# Designing a nanobody against the ETV6 PNT domain

The target was the PNT domain of bovine transcription factor ETV6: ALRMEEDSIRLPAHLRLQPMFWSRDDVAQWLKWAENEFSLRPIDSNTFEMNGKALLLLTKEDFRYRSPHSGDVLYELLQHILKQR

The starting nanobody, numbered sequentially along its chain, was: EVQLVESGGGLVQPGRSLTLSCAASGFSVSDLIMGWYRQAPGKQRELVAAIDGSGSWYADSVKGRFTISRDNAKNSIYLQMNSLRPEDTALYYCAAADLDRNGYIYWGQGTQVTVSS

This is the structural model for those sequences.
């Protein structure tokens, strides 16, 4: 049977678009999802006020600077999402 | 070999305009997400604008004053900077994200913009 979800990451259905097409609201929903799925500290809503194209131009260091507690996890999560496409 | 070459920087008075150019080689500018970063002395670098085939994005600090654009025929992107302020003084870098390389970022060498009386 076909897999009905991403192999190692179970994104909500509305976020299964390529991240480059994510709106600012999609990025915010992704952060909220990640916060809950990985039990991260609350992520301030203005930490990544950007769409998916801007998000994909950020380096790992940018993620760490913006989110010292969760930046590494968020960055690696985004890379895993990109690999599974 | 991927190369990004910025140009167009200089010294300008507050309120004036400049256009930065970034000529790309080794890939088509239509294939990657591209953008402009800037870094002022002693500050963290920041992404100020991004563009791809579907649209653009701007940091709040430059929204309404800066415009990113792309010219596929010249394989280049541009940053039109209007109403320049002393706070815009920085080294400006062109950057490109290669999604096929796990989001690897290619960097130019930078072009200096100085906004001063």
């Amino acid at each position: 049977a076909l897999r009905m979800e991403e192999d190692s990451i179970r994104l909500p259905a509305h976020l299964r678009l390529q991240p480059m097409f994510w709106s600012r609201d999609d990025v915010a929903q992704w952060l909220k999802w990640a916060e809950n799925e990985f039990s991260l500290r609350p992520i301030d809503s203005n930490t990544f006020e950007m769409n998916g194209k801007a998000l994909l131009l950020l380096t790992k260091e940018d993620f760490r600077y913006r989110s010292p507690h969760s930046g590494d996890v968020l960055y690696e999560l985004l890379q895993h999402i990109l690999k599974q496409r | 070999e991927v190369q990004l070459v910025e140009s167009g920087g200089g010294l300008v008075q507050p309120g004036r305009s400049l256009t930065l150019s970034c000529a790309a080689s080794g890939f088509s500018v239509s294939d990657l997400i591209m953008g402009w970063y800037r870094q002022a002395p002693g500050k963290q670098r920041e992404l100020v604008a991004a563009i791809d085939g579907s649209g653009s994005w701007y940091a709040d600090s430059v929204k309404g004053r800066f415009t990113i654009s792309r010219d596929n025929a010249k394989n280049s992107i541009y940053l039109q900077m209007n109403s320049l302020r002393p706070e815009d003084t920085a080294l400006y870098y062109c950057a490109a994200a290669d999604l096929d390389r796990n989001g690897y970022i290619y960097w130019g060498q930078g072009t200096q913009v100085t906004v001063s009386s």

Every structure and binding effect I describe was computed rather than observed.

## S56T+A97L+N102D

We began with three binder residues making only glancing contact: Ser56 with target Asn51 and Lys53, Ala97 with target Leu56 and Leu57, and Asn102 with target Tyr75, Gln79 and Lys83. The predicted outcome for binding was no change.

Leu97 packed against target Leu56, and Asp102 formed a salt bridge with target Lys83. Binder Arg45, however, lost its bonds to target Thr59 and Asp62, perhaps offsetting those gains. The starting design remained our baseline.

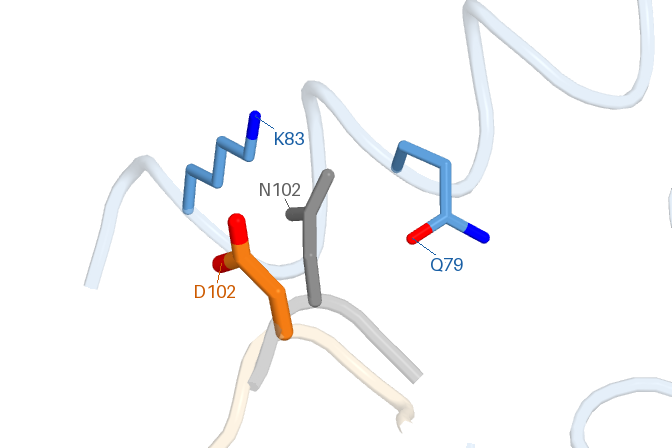
N102D beside target Gln79 and Lys83, with the old side chain gray, the new one orange and target residues blue. Each close-up shows one of several predicted models, with close polar atoms joined by dashes; the text counts only contacts that most of the models share.

## M34W+A96F+N102S

Binder Met34 and Ala96 grazed target Leu57, and Asn102 lay at the interface's edge. The computed guess was that these changes left binding unchanged.

Ser102 rested against target Lys83, but both new aromatic rings still only brushed Leu57, so their bulk apparently bought little.

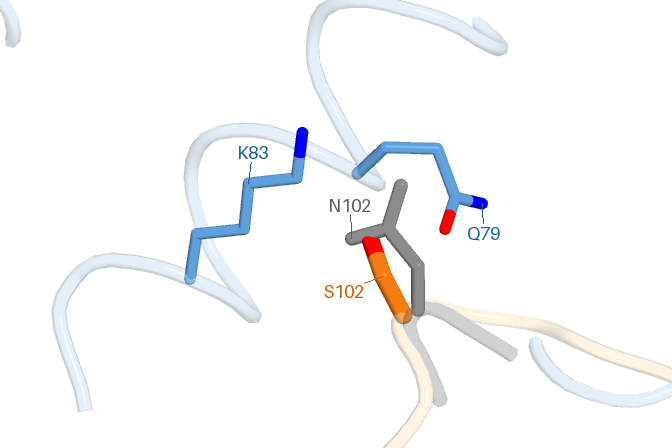
N102S with target Gln79 and Lys83.

## A97L+L99P+N102D+G103A

Of these four residues in the binder's CDR3 loop, only Leu99 made firm contact, with target Leu56. When assessed, the design was predicted to perform like the baseline.

Leu97 took over at target Leu56, while Pro99 met target Met20 and made a backbone hydrogen bond to target Arg85. Binder Arg45 again lost its bonds, suggesting another even trade.

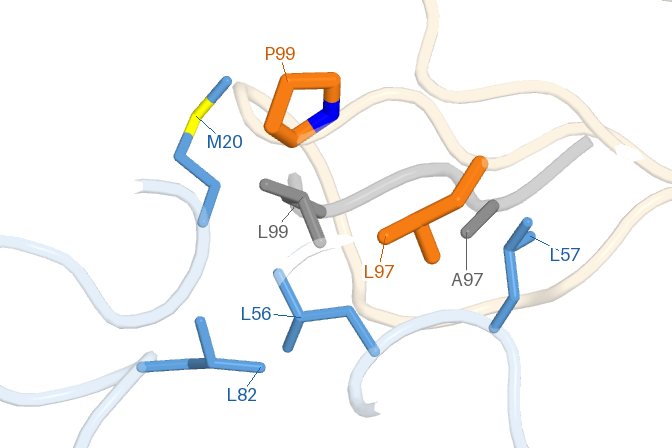
L99P and A97L with target Met20, Leu56, Leu57 and Leu82.

## W57T+A95L+L99M+N102S

Now to CDR2, where binder Trp57 lay across target Met50, Asn51 and Ala54. It changed along with Leu99, Asn102 and Ala95, which skimmed target Leu57. The predicted outcome was a steep decline.

No reliable pose emerged. I suspected that threonine could not cover the surface beneath tryptophan's broad ring, though four simultaneous changes left that unproven.

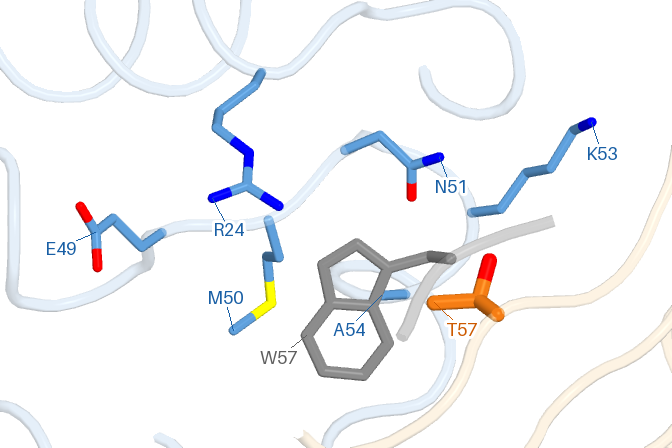
W57T with target Arg24, Glu49, Met50, Asn51, Lys53 and Ala54.

## A50F+N102Y+I105M

Binder Ala50 lightly touched target Lys53, Ala54 and Leu57, Ile105 leaned on that same leucine, and Asn102 was peripheral. The expectation from modelling was much weaker binding.

The binder could not be placed confidently. Phenylalanine may have crowded a space suited to alanine, but either companion change could have contributed.

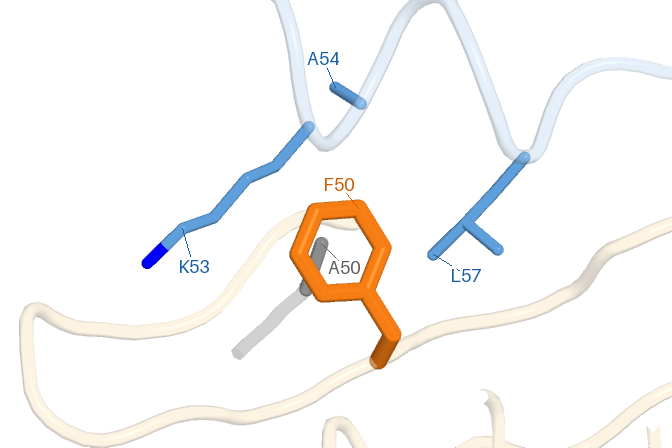
A50F with target Lys53, Ala54 and Leu57.

## S28T+L32Y+Y104K

Binder Ser28 and Leu32 in CDR1, and Tyr104 in CDR3, had no consistent target contact. In predicted binding, this design matched the baseline.

The replacements also stayed off the target, which probably explained the tolerance.

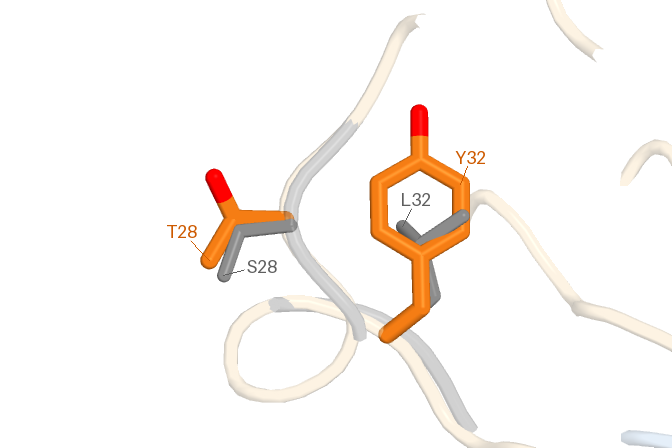
S28T and L32Y, with no target residue near enough to draw.

## I33W+D52E+W57M+L99F

Binder Ile33 sat against target Lys53, Leu56 and Leu57, and Asp52 formed a salt bridge with that lysine. The packing residues Trp57 and Leu99 changed too. The computed result was a large loss of binding.

With no trustworthy pose and four contacts disturbed together, I could not single out a cause.

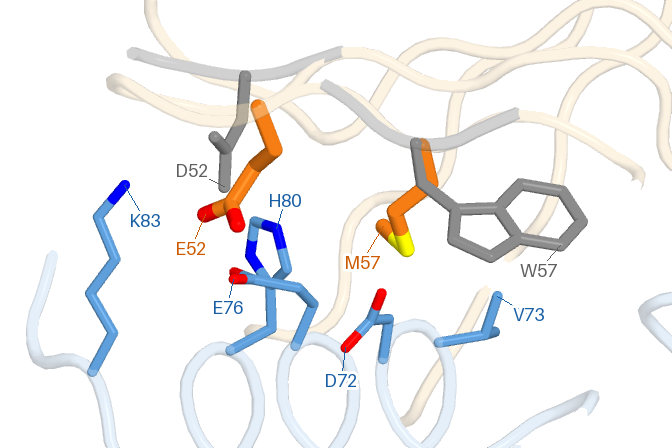
W57M and D52E, with the old binder overlaid on the new pose, near target Asp72, Val73, Glu76, His80 and Lys83.

## N102D+G103A+Y104L

Back in CDR3, binder Asn102 and Gly103 both brushed target Gln79, while Tyr104 had no regular partner. The prediction was that binding stayed about the same.

Asp102 and Ala103 touched the target only lightly, and Leu104 found no lasting contact. This stretch seemed to carry little of the interface.

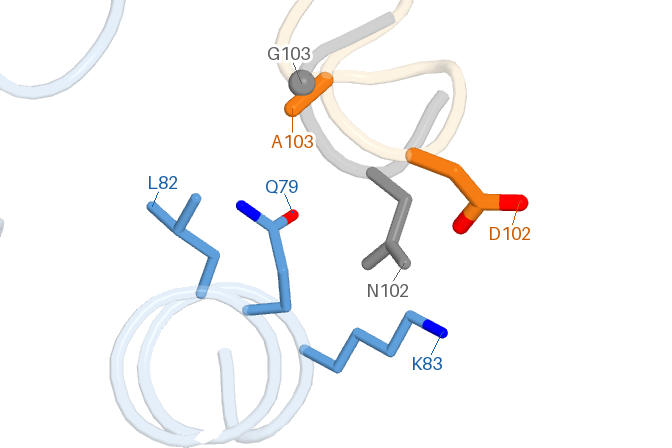
N102D and G103A with target Gln79, Leu82 and Lys83.

## S54K+W57I+G103N

Binder Ser54 hydrogen-bonded to target Lys53, Trp57 covered the patch around target Met50, and Gly103 grazed target Gln79. On assessment, predicted binding fell far below the baseline.

There was no dependable pose to inspect. Lys54 might have repelled target Lys53, and isoleucine, though hydrophobic, lacked tryptophan's flat face.

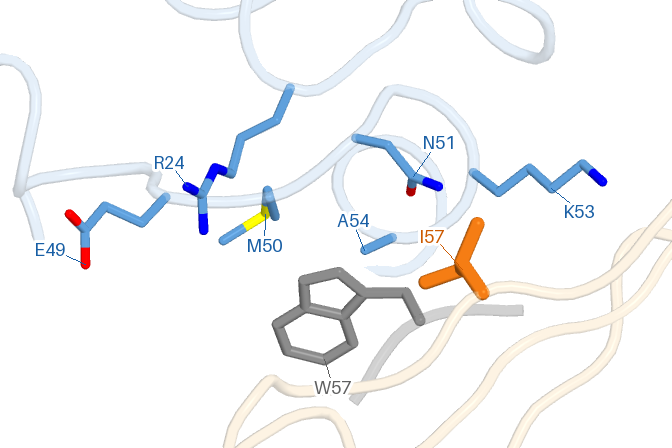
W57I with target Arg24, Glu49, Met50, Asn51, Lys53 and Ala54.

## M34W+S56E+W57A+N102Q

Here the binder's well-packed Trp57 changed alongside three marginal contacts, Met34, Ser56 and Asn102. The modelled outcome was a sharp drop in binding.

The pose was uncertain. Since M34W had been tolerated earlier, losing the ring at 57 seemed a likelier cause, although Glu56 also brought a new charge.

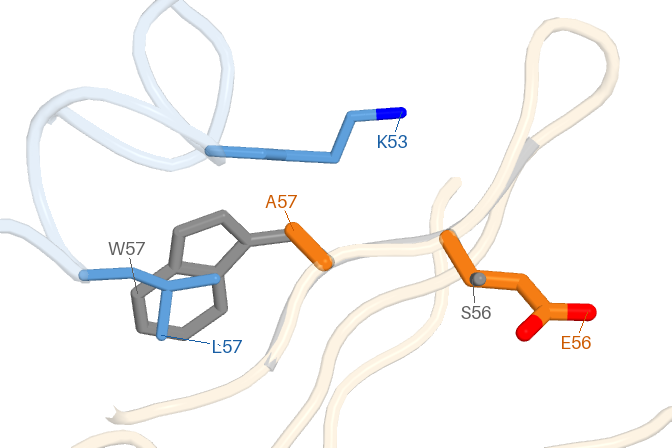
W57A and S56E, with the old binder overlaid on the new pose, near target Lys53 and Leu57.

## L99A+N102D+G103P

Binder Leu99 rested on target Leu56, with Asn102 and Gly103 at the rim. The computed guess was that binding held steady.

Ala99 merely grazed target Leu82, and the other two lost contact. Binder Tyr104 now packed against target Leu56 and hydrogen-bonded to its backbone, possibly compensating.

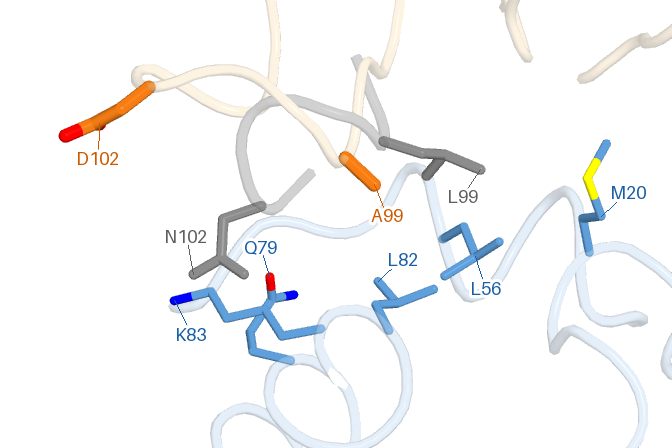
L99A and N102D with target Met20, Leu56, Gln79, Leu82 and Lys83.

## W57I+A96L+N102Y

Binder Trp57 covered target Met50, Asn51 and Ala54, whereas Ala96 and Asn102 hardly reached the target. The design was predicted to underperform the baseline badly.

Like every design lacking Trp57, it gave no convincing pose. That pattern implicated the tryptophan, although it never changed alone, and Tyr102 had also appeared in an earlier large decline.

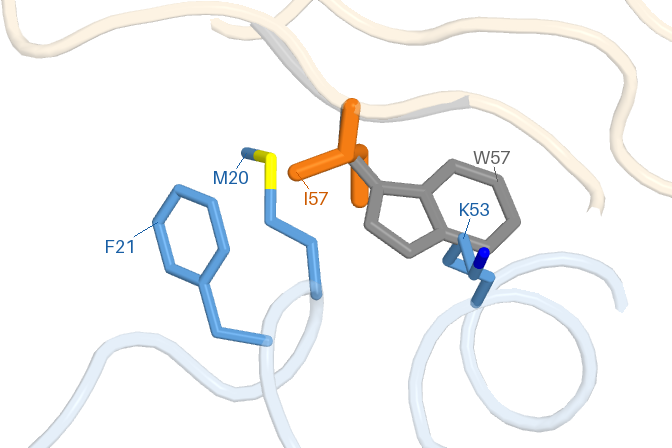
W57I, with the old binder overlaid on the new pose, near target Met20, Phe21 and Lys53.

## D31T+A97R+R101Y

Our baseline was still the starting design, where Asp31 and Arg101 made no stable contact and Ala97 just reached target Leu56 and Leu57. The predicted outcome was a large improvement, and this became the baseline.

Arg97 hydrogen-bonded to target Gln79 and the backbone of target Leu56, while Thr31 and Tyr101 stayed off the target. Arginine's reach and hydrogen-bond donors probably supplied what leucine there could not. The gain came even though binder Arg45 lost its bonds and Leu99 left target Leu56.

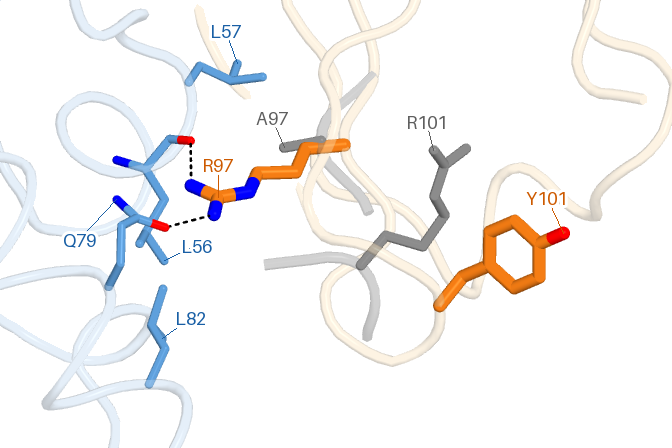
A97R and R101Y with target Leu56, Leu57, Gln79 and Leu82.

## G53S+L99V+G103P

In the new baseline, binder Leu99 lay against target Leu82, while Gly53 and Gly103 had no steady partners. The expectation was slightly stronger binding, so all three changes were kept.

Val99 brushed target Met20 and Leu56, Pro103 brushed target Tyr75 and Gln79, and binder Arg45 regained its hydrogen bond to target Thr59. Proline may have stiffened the loop, but the contacts offered no clear explanation.

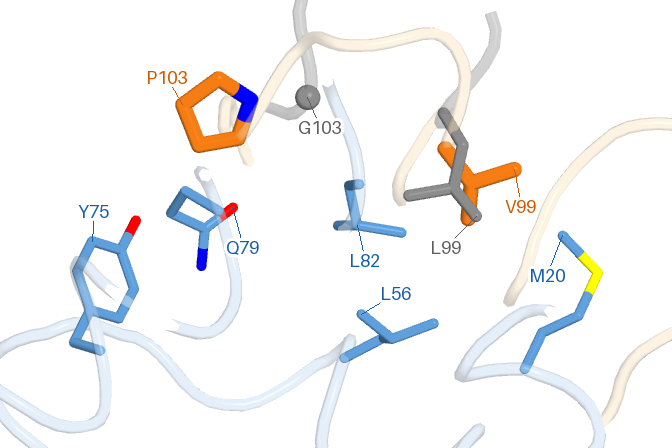
L99V and G103P with target Met20, Leu56, Tyr75, Gln79 and Leu82.

## S28T+S54G+Y58L+Y104K

Binder Ser54 packed against target Phe21 and hydrogen-bonded to target Lys53; Ser28, Tyr58 and Tyr104 made no lasting contact. This design outperformed the baseline in predicted binding and replaced it.

Gly54 only skimmed target Lys53, the other three remained unengaged, and binder Arg45 lost its hydrogen bond again. The contacts did not explain this gain.

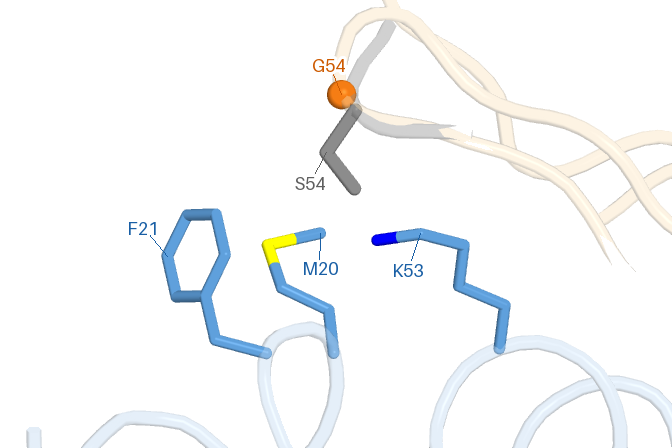
S54G with target Met20, Phe21 and Lys53.

## V29I+T31D+R97A+P103G

Binder Arg97 held target Gln79 and the Leu56 backbone, Pro103 grazed target Tyr75 and Gln79, and Val29 and Thr31 had no steady contact. The predicted outcome was a decline, so the baseline stood.

Ala97 made neither hydrogen bond, and binder Ile105 lost its packing against target Leu57. This supported a role for the arginine without isolating it.

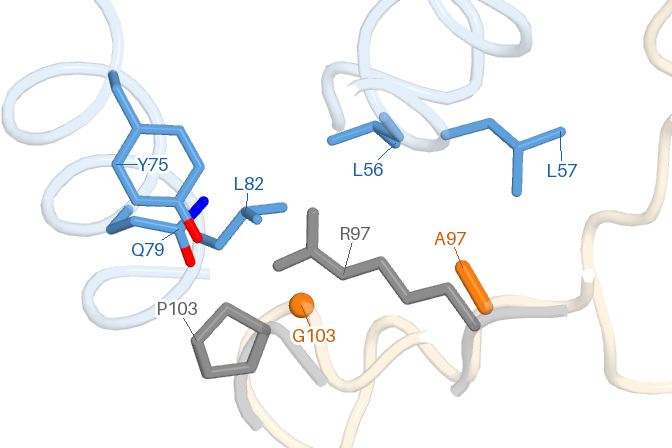
R97A and P103G with target Leu56, Leu57, Tyr75, Gln79 and Leu82.

## What the predictions favored

The best design combined D31T+A97R+R101Y, G53S+L99V+G103P and S28T+S54G+Y58L+Y104K. It had a confidently modelled interface and far better predicted binding than the start.

Its sequence was: EVQLVESGGGLVQPGRSLTLSCAASGFTVSTLIMGWYRQAPGKQRELVAAIDSGGSWLADSVKGRFTISRDNAKNSIYLQMNSLRPEDTALYYCAARDVDYNPKIYWGQGTQVTVSS

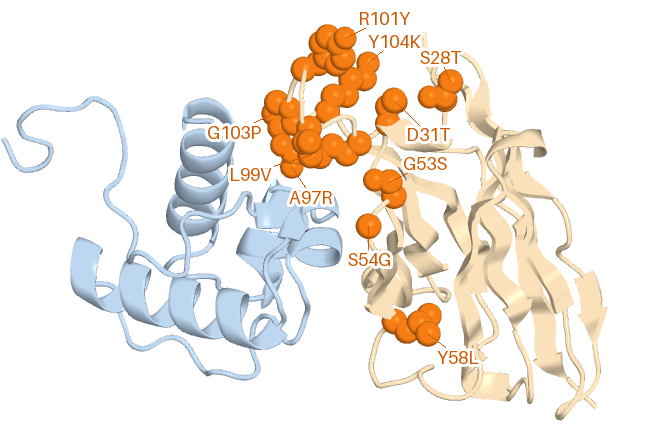
The whole final complex, with the target pale blue, the binder pale orange and side chains differing from the start as orange spheres.

So what did this target want? The predictions favored hydrophobic packing around target Leu57, supplied by binder Ile33, Leu47 and Ile105, and a broad aromatic ring, Trp57, over target Met50, Asn51 and Ala54. Polar anchors completed the interface: binder Asp52 paired with target Lys53, and Tyr37 bonded to target Asp62 and the Leu57 backbone. The largest gain came with a long hydrogen-bond donor, Arg97, reaching target Gln79 and the Leu56 backbone.

Binder positions 99 and 102 to 104 accepted several side chains, and Arg45's bonds appeared dispensable. With the caution that changes always came in groups, the predictions argued against replacing binder Trp57, shrinking Arg97 to alanine and, more tentatively, adding bulk at Ala50.